# Redesigning an antibody Fv against a YolD-like protein

Target, a YolD-like family protein from Bacillaceae: MKDRGIMKWMPAFIQPEQMKMMKEAQADYYKLEKPVLDEHEIEEINSTILEAIEFTQEVTVTYFENGSFKPCMGYIHFLDQYNKHIRVMDKFEEVHRIKFEDIINVQII

Starting antibody Fv: VH: QVQLVESGPGLVQPSQSLSITCTVSGFSLTEKAIHWVRQSPGKGLEWLGVIGRRGKRLYNAAFISRLSITKDNSKSQVFFKMNSLQPNDTAVYYCDRLKTGDDPEDYWGQGTLVTVSA VL: DVLMTQSPLSLPVSLGDQASISCRSSQTLLLNNVNIDVEWYLQKPGQSPKLLIYKTSNRAYGVPDRFSGSGSGTDFTLKISRVEAEDLGVYYCFQTLEDPLTFGGGTKLEIK

Predicted structure:
Amino acid sequence: MKDRGIMKWMPAFIQPEQMKMMKEAQADYYKLEKPVLDEHEIEEINSTILEAIEFTQEVTVTYFENGSFKPCMGYIHFLDQYNKHIRVMDKFEEVHRIKFEDIINVQII
Amino acid sequence: QVQLVESGPGLVQPSQSLSITCTVSGFSLTEKAIHWVRQSPGKGLEWLGVIGRRGKRLYNAAFISRLSITKDNSKSQVFFKMNSLQPNDTAVYYCDRLKTGDDPEDYWGQGTLVTVSA
Amino acid sequence: DVLMTQSPLSLPVSLGDQASISCRSSQTLLLNNVNIDVEWYLQKPGQSPKLLIYKTSNRAYGVPDRFSGSGSGTDFTLKISRVEAEDLGVYYCFQTLEDPLTFGGGTKLEIK
């Protein structure tokens, strides 16, 4: 299955030109620093999470872990404000917990 | 301790059906998906399908017409059925709990050899 | 289907050597412009496979830090900094982006 919705939105914390540069650099550029999100970016993420939960929409979550960005695709199963994470259920019905502080981007598919 | 054990027939005649039971312990089938993988000298490791914690099934398209995966949560058993076996279906069949969410550890059964007579 | 091509098929080493195993996918394994989950498994003789690396670079529980994974797009690498006897066996890469999920053909790490 192709991610046609993702391609249409082309929203990226890393632009296509930046991704090409990263592939052309030495291996150590894969050890990125964690981005600091501004209030507008955080508000957009929060709004997207709430919309995806309300309308049961599949998302791609980009998060920072172990020196690099990682994706997670699925449905936001639960928003845990007390423990400060979202729970994303993937296509195998497995649950992934992603800490709020690690979320870089959420895109509805 | 998490454990998965496959129980199958060993020898199957051509065109017959294969049934394998995976019995799990140390966790609930309501919390984890169970995948099926086989391993043969000619094709190596092949992913066959999965049954999710809530019962959703996904099958490798190459097998979808002859494969059925079901489960009984109360018995901690997953049932694998494949129809119309041919000699090239000879393989070791595994049930496994592949990497889940935040858990970076996997668990595999010991595998059960299924031989389809030539 | 995404074809995962491993090289070399056989990698003879002496204990203490570095080892490097390559896995190449037939299509770019990116989701939302990030590398997706490429996993590495080790199968020791007579045993079931066991996870070593997930999400391209994360070591699984109990895996020594002499194992490291890297890669992007179509090219993925597993490195072992100092091979020990317990590292011998067959290594498989594995992708979970596209259905069906597919394994590489395997690389046998063996004593020279």

The site lies mostly on strands of the target. The heavy chain meets the stretch from target Met89 to Arg97, including the loop residues Lys91 and Phe92. The light chain shares that loop and also covers target residues between Thr60 and Met73. Numbering runs sequentially along each chain.

Every structure and binding outcome here comes from computation, not experiment. Each variant is built on and compared with the reference, the best design up to that point.

## Variant 1

Would light-chain Asn58Asp outcompete the starting design for the target?

Prediction: Yes, plausibly it would, and it becomes the reference. In CDR-L2, Asn58 hydrogen-bonds to target Glu65, Asn66 and Lys70. Aspartate keeps the Asn66 bond and forms a salt bridge with Lys70. That pairing appears to outweigh having a negative charge near Glu65.

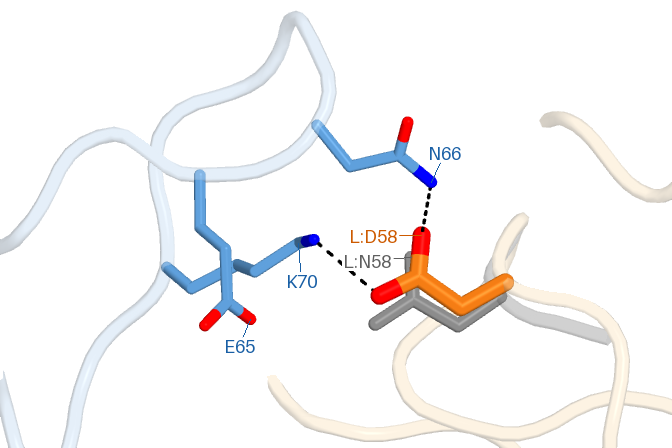
Light-chain Asn58Asp with target Glu65, Asn66 and Lys70, showing the old side chain in gray, the new in orange and target residues in blue. The close-ups each come from a single predicted structure, whose polar contacts are dashed; a bond that most other predictions lack is treated as absent in the text.

## Variant 2

Only variants that improve predicted binding are kept. Does heavy-chain His35Glu/Arg53His/Lys56His/Thr100Asn qualify?

Prediction: It doesn't; binding falls sharply, and the antibody cannot be placed reliably. In the reference, heavy-chain His35 rests against target Phe92, Arg53 and Lys56 make backbone hydrogen bonds with target Glu93, and Thr100 bonds to target Glu94. A carboxylate beside Phe92 and less positive charge near the glutamates could both hurt, but neither is isolated.

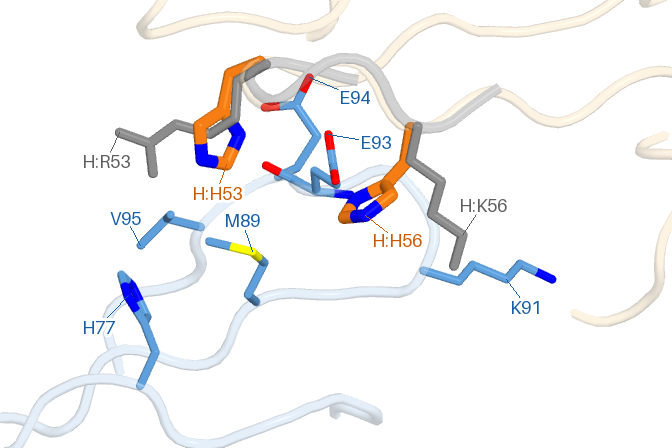
Heavy-chain Arg53His/Lys56His, overlaid on the reference pose, with target Lys91, Glu93 and Glu94.

## Variant 3

How does heavy-chain Glu31Asp/Arg54Leu/Thr100Ser with light-chain Asn35Pro stack up against the reference?

Prediction: Roughly level. In CDR-H2, Leu54 gives up arginine's salt bridge to target Glu93 and its contact with Met89, but keeps the backbone hydrogen bond to Glu93. Heavy-chain Ser100 stays against target Glu94 without threonine's hydrogen bond, and the other replacements only graze the target. The salt bridge therefore seems dispensable.

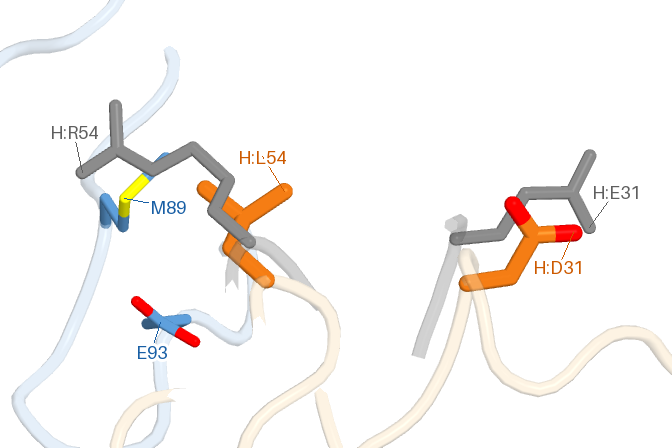
Heavy-chain Arg54Leu/Glu31Asp with target Met89 and Glu93.

## Variant 4

Would heavy-chain His35Ala/Val50Met/Asp102Leu with light-chain Leu31Gly outcompete the reference?

Prediction: No, it would plausibly lose by a wide margin, with no dependable binding pose. Heavy-chain His35 and Val50 both contact target Phe92, so their replacements reshape its surroundings. Heavy-chain Leu102 cannot reproduce aspartate's salt bridge with target Arg97. Light-chain Gly31 has no side chain to cover target Thr60, Pro71 and Met73 as leucine does. Any of these could contribute.

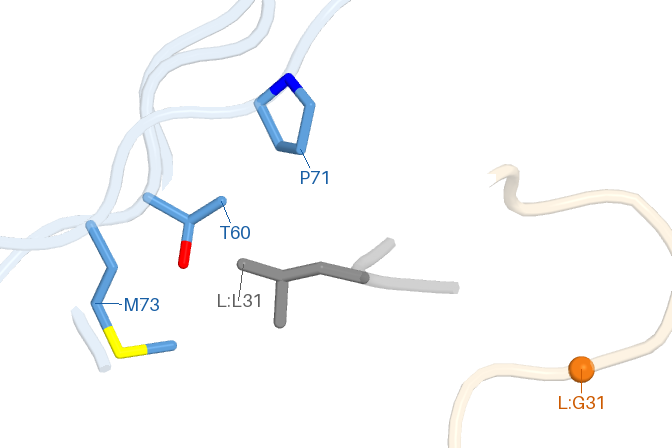
Light-chain Leu31Gly, overlaid on the reference pose, with target Thr60, Pro71 and Met73.

## Variant 5

Does light-chain Ser57Thr qualify as an improvement in predicted binding?

Prediction: It doesn't; binding is flat. Serine and threonine at this CDR-L2 position both just brush target Ser68, so the added methyl group probably has little to engage.

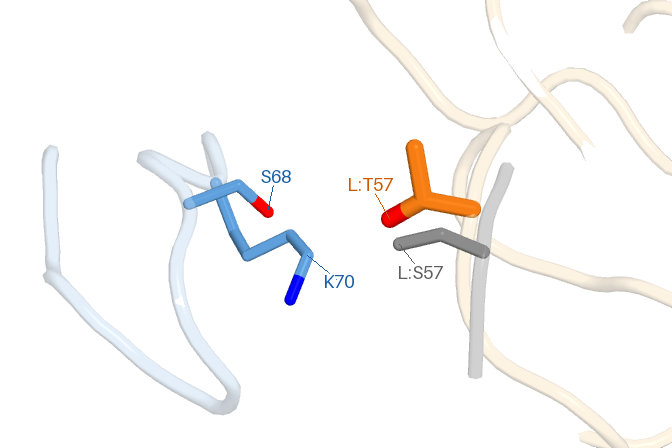
Light-chain Ser57Thr with target Ser68 and Lys70.

## Variant 6

Where does heavy-chain Leu58Gly/Thr100Ser with light-chain Asp58Tyr/Leu97Val stand against the reference?

Prediction: Behind it. Heavy-chain Gly58 loses leucine's contacts with target Lys91 and Phe92. Light-chain Tyr58 hydrogen-bonds to target Glu65 but forfeits the Lys70 salt bridge. Heavy-chain Ser100 shifts its hydrogen bond from target Glu94 to Asp90, while light-chain position 97 stays marginal. The lost packing and charge pair are the likeliest costs.

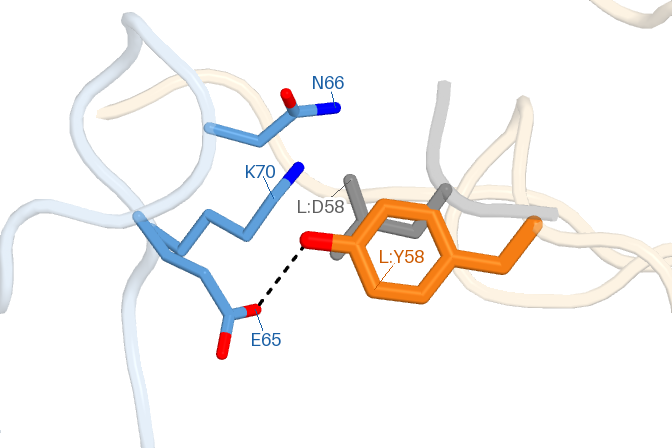
Light-chain Asp58Tyr with target Glu65, Asn66 and Lys70.

## Variant 7

Would heavy-chain Lys32Asp with light-chain Val34Ser/Ile36Pro/Asp99Asn outcompete the reference?

Prediction: No, it would plausibly lose heavily. In CDR-L3, neutral Asn99 loses aspartate's salt bridge to target Lys91. Light-chain Ser34 still meets target Phe69, Lys70 and Pro71, but puts a polar group on a largely nonpolar patch. Heavy-chain Asp32 and light-chain Pro36 lose faint contacts with target Glu94 and Pro71, respectively. Poorer charge matching and packing may add up.

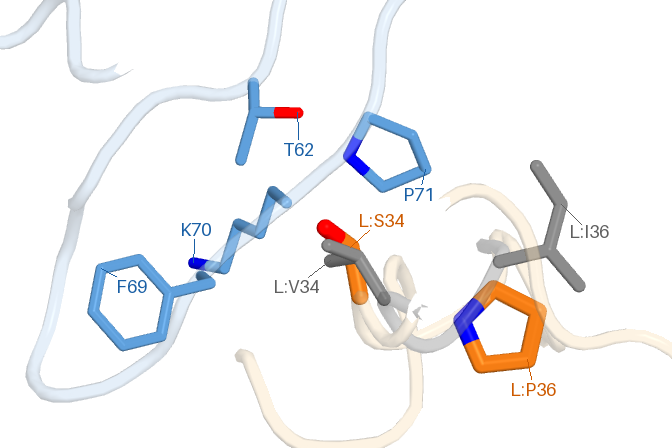
Light-chain Val34Ser/Ile36Pro with target Phe69, Lys70 and Pro71.

## Variant 8

Does heavy-chain Val50Phe/Leu58Glu with light-chain Asn32Phe/Leu101Tyr earn a place on predicted binding?

Prediction: It doesn't; binding goes down. Heavy-chain Phe50 and light-chain Tyr101 keep contact with target Phe92, and the tyrosine hydrogen-bonds to Lys91. However, heavy-chain Glu58 loses leucine's hold on both residues, and the salt bridge from light-chain Asp99 to Lys91 disappears. Light-chain Phe32 stays against target Thr60 but drops the hydrogen bond to Gln107. The added aromatic bulk apparently does not compensate.

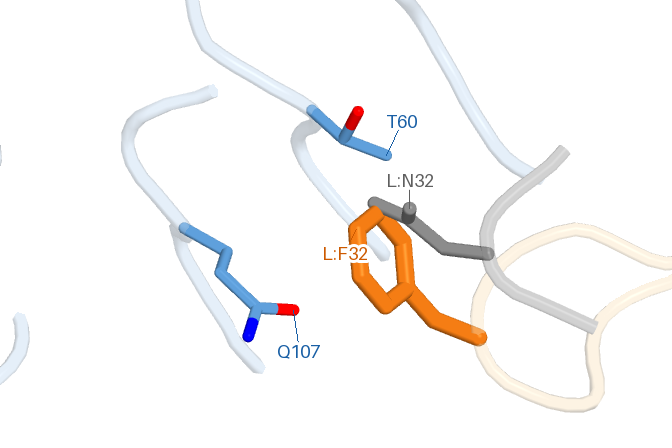
Light-chain Asn32Phe with target Thr60 and Gln107.

## Variant 9

How does heavy-chain Gly52Leu/Gly101His with light-chain Glu98Val/Leu101Met compare with the reference?

Prediction: Far behind it, with no trustworthy placement on the target. Heavy-chain Gly52 lies near target Phe92 and Glu93, and Gly101 near Val95 and His96. Side chains here might crowd the interface or restrict loop shapes that glycine allows. Light-chain Glu98 grazes target Lys91 and Leu101 contacts Phe92, so their replacements may also matter.

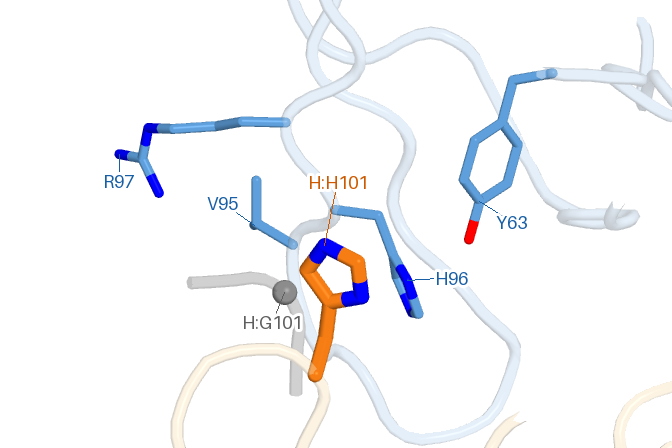
Heavy-chain Gly101His with target Val95, His96 and Arg97.

## Variant 10

Would heavy-chain Ala33Ser outcompete the reference?

Prediction: Plausibly not; they look evenly matched. In CDR-H1, serine keeps alanine's packing and backbone hydrogen bond with target Glu94 and adds a side-chain bond to it. The new bond may only repay the cost of taking those polar groups out of water.

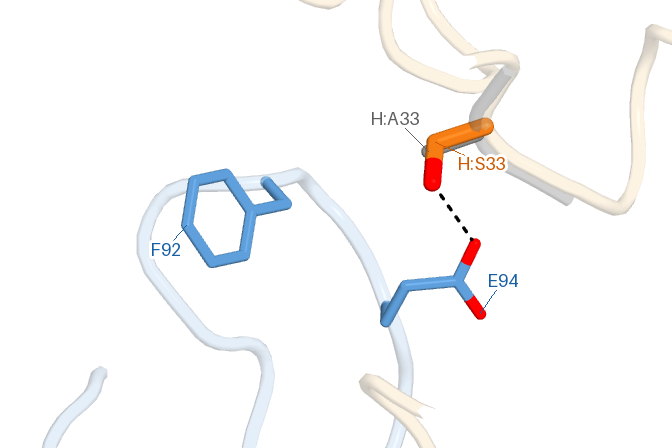
Heavy-chain Ala33Ser with target Phe92 and Glu94.

## Variant 11

Does heavy-chain Gly101Tyr with light-chain Asn35Thr/Thr96Ile/Glu98Ala qualify as a predicted gain?

Prediction: It doesn't; binding goes down. In CDR-H3, Tyr101 goes beyond glycine's faint contacts, lying against target His96 and hydrogen-bonding to Asp90. Light-chain Ile96 gains a backbone bond with target Lys91, heavy-chain Lys56 loses its bond to that residue, and the other replacements stay peripheral. These contacts do not explain the decline.

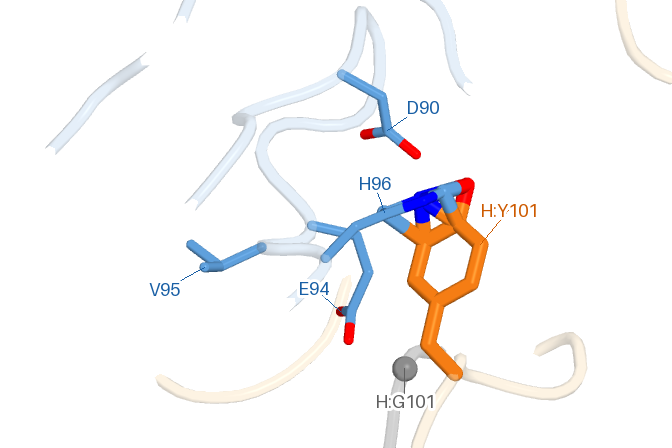
Heavy-chain Gly101Tyr with target Asp90 and His96.

## Variant 12

How does heavy-chain Lys32Arg/Ala33Ser with light-chain Leu31His/Leu101Pro stack up against the reference?

Prediction: Ahead of it, so all four replacements carry forward. Heavy-chain Arg32 forms a salt bridge with target Glu94, which lysine only skims, and Ser33 adds a hydrogen bond to the backbone of target Phe92. Light-chain His31 loses target Pro71 but keeps Thr60 and Met73, now hydrogen-bonding to Thr60. Light-chain Pro101 stays against Phe92, and the unchanged light-chain Thr96 joins it. Since Ala33Ser alone is neutral, the gain probably needs one or more of its partners.

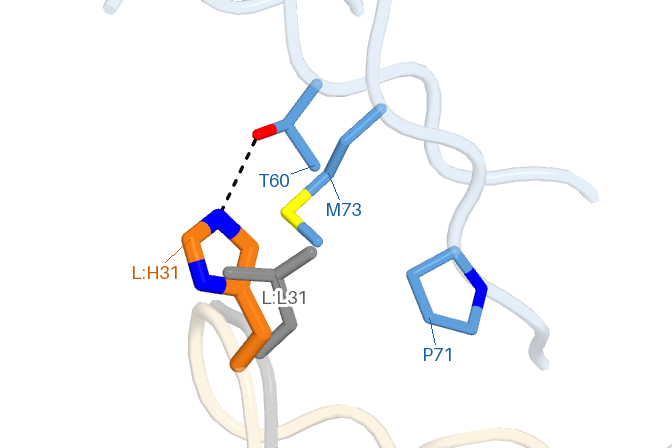
Light-chain Leu31His with target Thr60, Pro71 and Met73.

## Variant 13

Would heavy-chain Leu98Gln outcompete the reference?

Prediction: Plausibly not; the two look about equal. Either side chain at this CDR-H3 position hardly reaches target Glu94, which may be why polarity matters little. New contacts elsewhere, with target Val95 and Met73, bring no evident benefit.

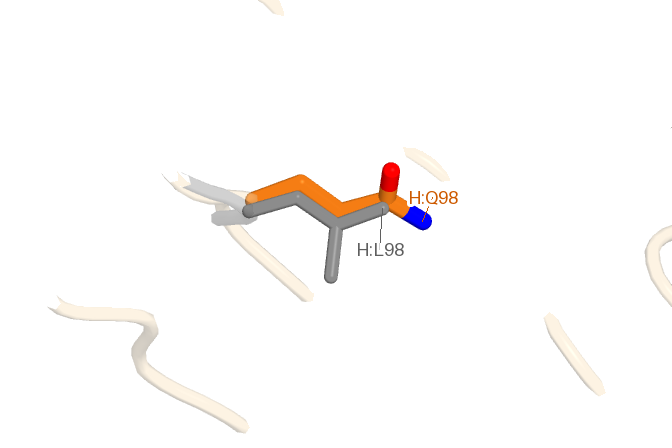
Heavy-chain Leu98Gln, with no target residue close enough to draw.

## Variant 14

Does heavy-chain Arg54Glu/Thr100Ser with light-chain Ile36Ser/Ser57Thr make the cut on predicted binding?

Prediction: It qualifies; binding goes up, and this becomes the reference. Heavy-chain Glu54 keeps the packing against target Met89 and Glu93 and the backbone bond to Glu93, but trades a salt bridge for neighbouring like charges. Heavy-chain Ser100 stays against target Glu94, light-chain Ser36 loosens the contact with target Pro71, and Thr57 remains off the interface. Heavy-chain Asp102 gains contact with target His96 as Gly101 loses a backbone bond to it. The contacts leave the gain unexplained, though Arg54 again appears dispensable.

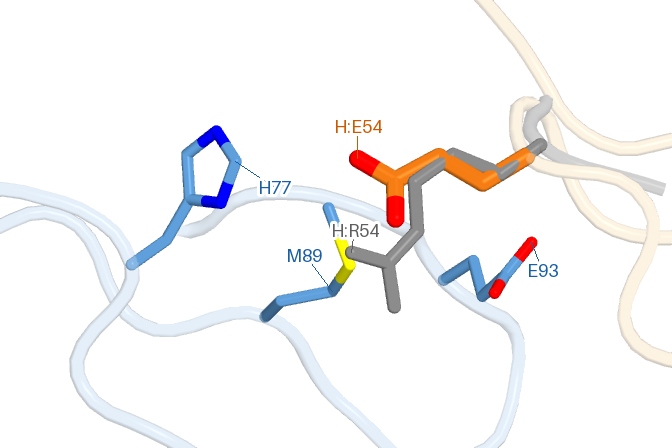
Heavy-chain Arg54Glu with target Met89 and Glu93.

## Variant 15

How does heavy-chain Glu31Asp measure up to the reference?

Prediction: Roughly level. Neither side chain at this CDR-H1 position stays in touch with the target, so shortening it while keeping its charge probably changes little.

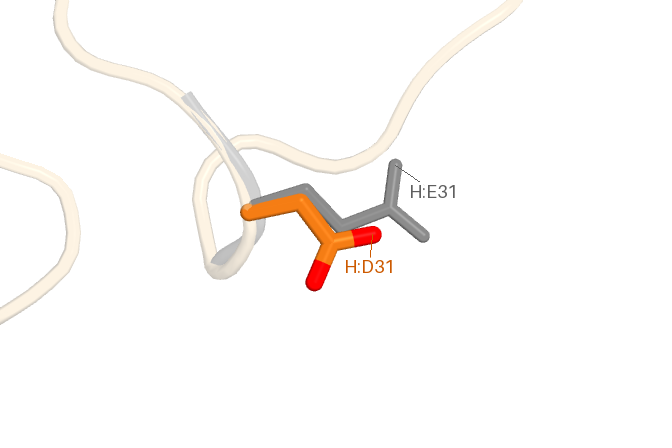
Heavy-chain Glu31Asp, with the reference overlaid on the variant's pose and no target residue near enough to draw.

## Variant 16

Would heavy-chain Ser33Thr/Leu58Gly/Leu98Thr with light-chain Asp99Asn outcompete the reference?

Prediction: No, it would plausibly trail far behind, and its pose is uncertain. Heavy-chain Gly58 removes the side chain that meets target Lys91 and Phe92, while light-chain Asn99 removes the charge paired with Lys91. Both also appear in earlier variants predicted to bind less well. Branched heavy-chain Thr33 might crowd target Phe92 and Glu94, whereas Leu98 has little contact to lose.

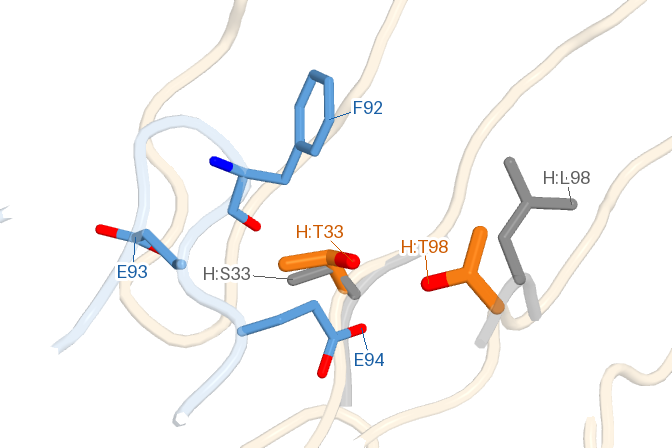
Heavy-chain Ser33Thr/Leu98Thr, overlaid on the reference pose, with target Phe92, Glu93 and Glu94.

## The resulting design

Variant 14 is the best overall, with a confidently modelled interface and far better predicted binding than the start. It carries heavy-chain Lys32Arg/Ala33Ser/Arg54Glu/Thr100Ser and light-chain Leu31His/Ile36Ser/Ser57Thr/Asn58Asp/Leu101Pro.

Its sequence: VH: QVQLVESGPGLVQPSQSLSITCTVSGFSLTERSIHWVRQSPGKGLEWLGVIGREGKRLYNAAFISRLSITKDNSKSQVFFKMNSLQPNDTAVYYCDRLKSGDDPEDYWGQGTLVTVSA VL: DVLMTQSPLSLPVSLGDQASISCRSSQTLLHNNVNSDVEWYLQKPGQSPKLLIYKTTDRAYGVPDRFSGSGSGTDFTLKISRVEAEDLGVYYCFQTLEDPPTFGGGTKLEIK

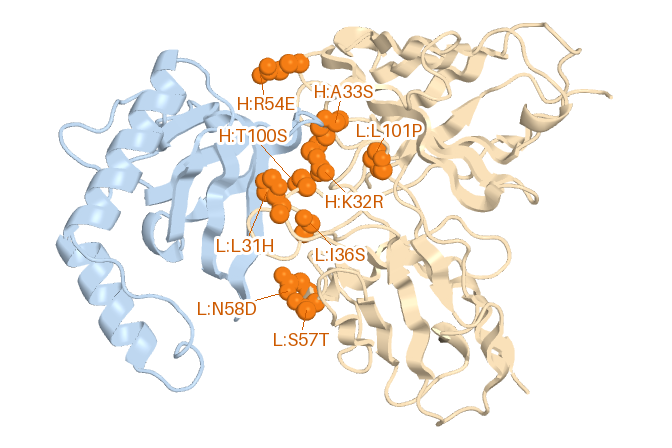
The final complex, with the target in pale blue, the binder in pale orange and side chains that differ from the start as orange spheres.

## What this target wants

The predictions favor a close, mostly nonpolar fit around target Phe92, supplied by heavy-chain His35, Val50 and Leu58 and light-chain Thr96 and Pro101. Beside it, CDR-H2 holds target Glu93 through backbone hydrogen bonds, and heavy-chain position 54 need not be positive.

They also favor specific charge pairs: light-chain Asp58 with target Lys70, light-chain Asp99 with target Lys91, heavy-chain Asp102 with target Arg97, and heavy-chain Arg32 with target Glu94. Only Asp58 shows a predicted benefit on its own. Heavy-chain position 33 suits a small side chain, alanine or serine. In CDR-L1, the favored design keeps Val34 against target Phe69 and Pro71, and His31 against target Thr60 and Met73.

The predictions argue against removing those aspartates, replacing heavy-chain Leu58 with glycine or glutamate, or putting large side chains at heavy-chain Gly52 and Gly101, although each warning comes from combined replacements. Single replacements at the margins, such as heavy-chain positions 31 and 98 or light-chain position 57, leave predicted binding about the same.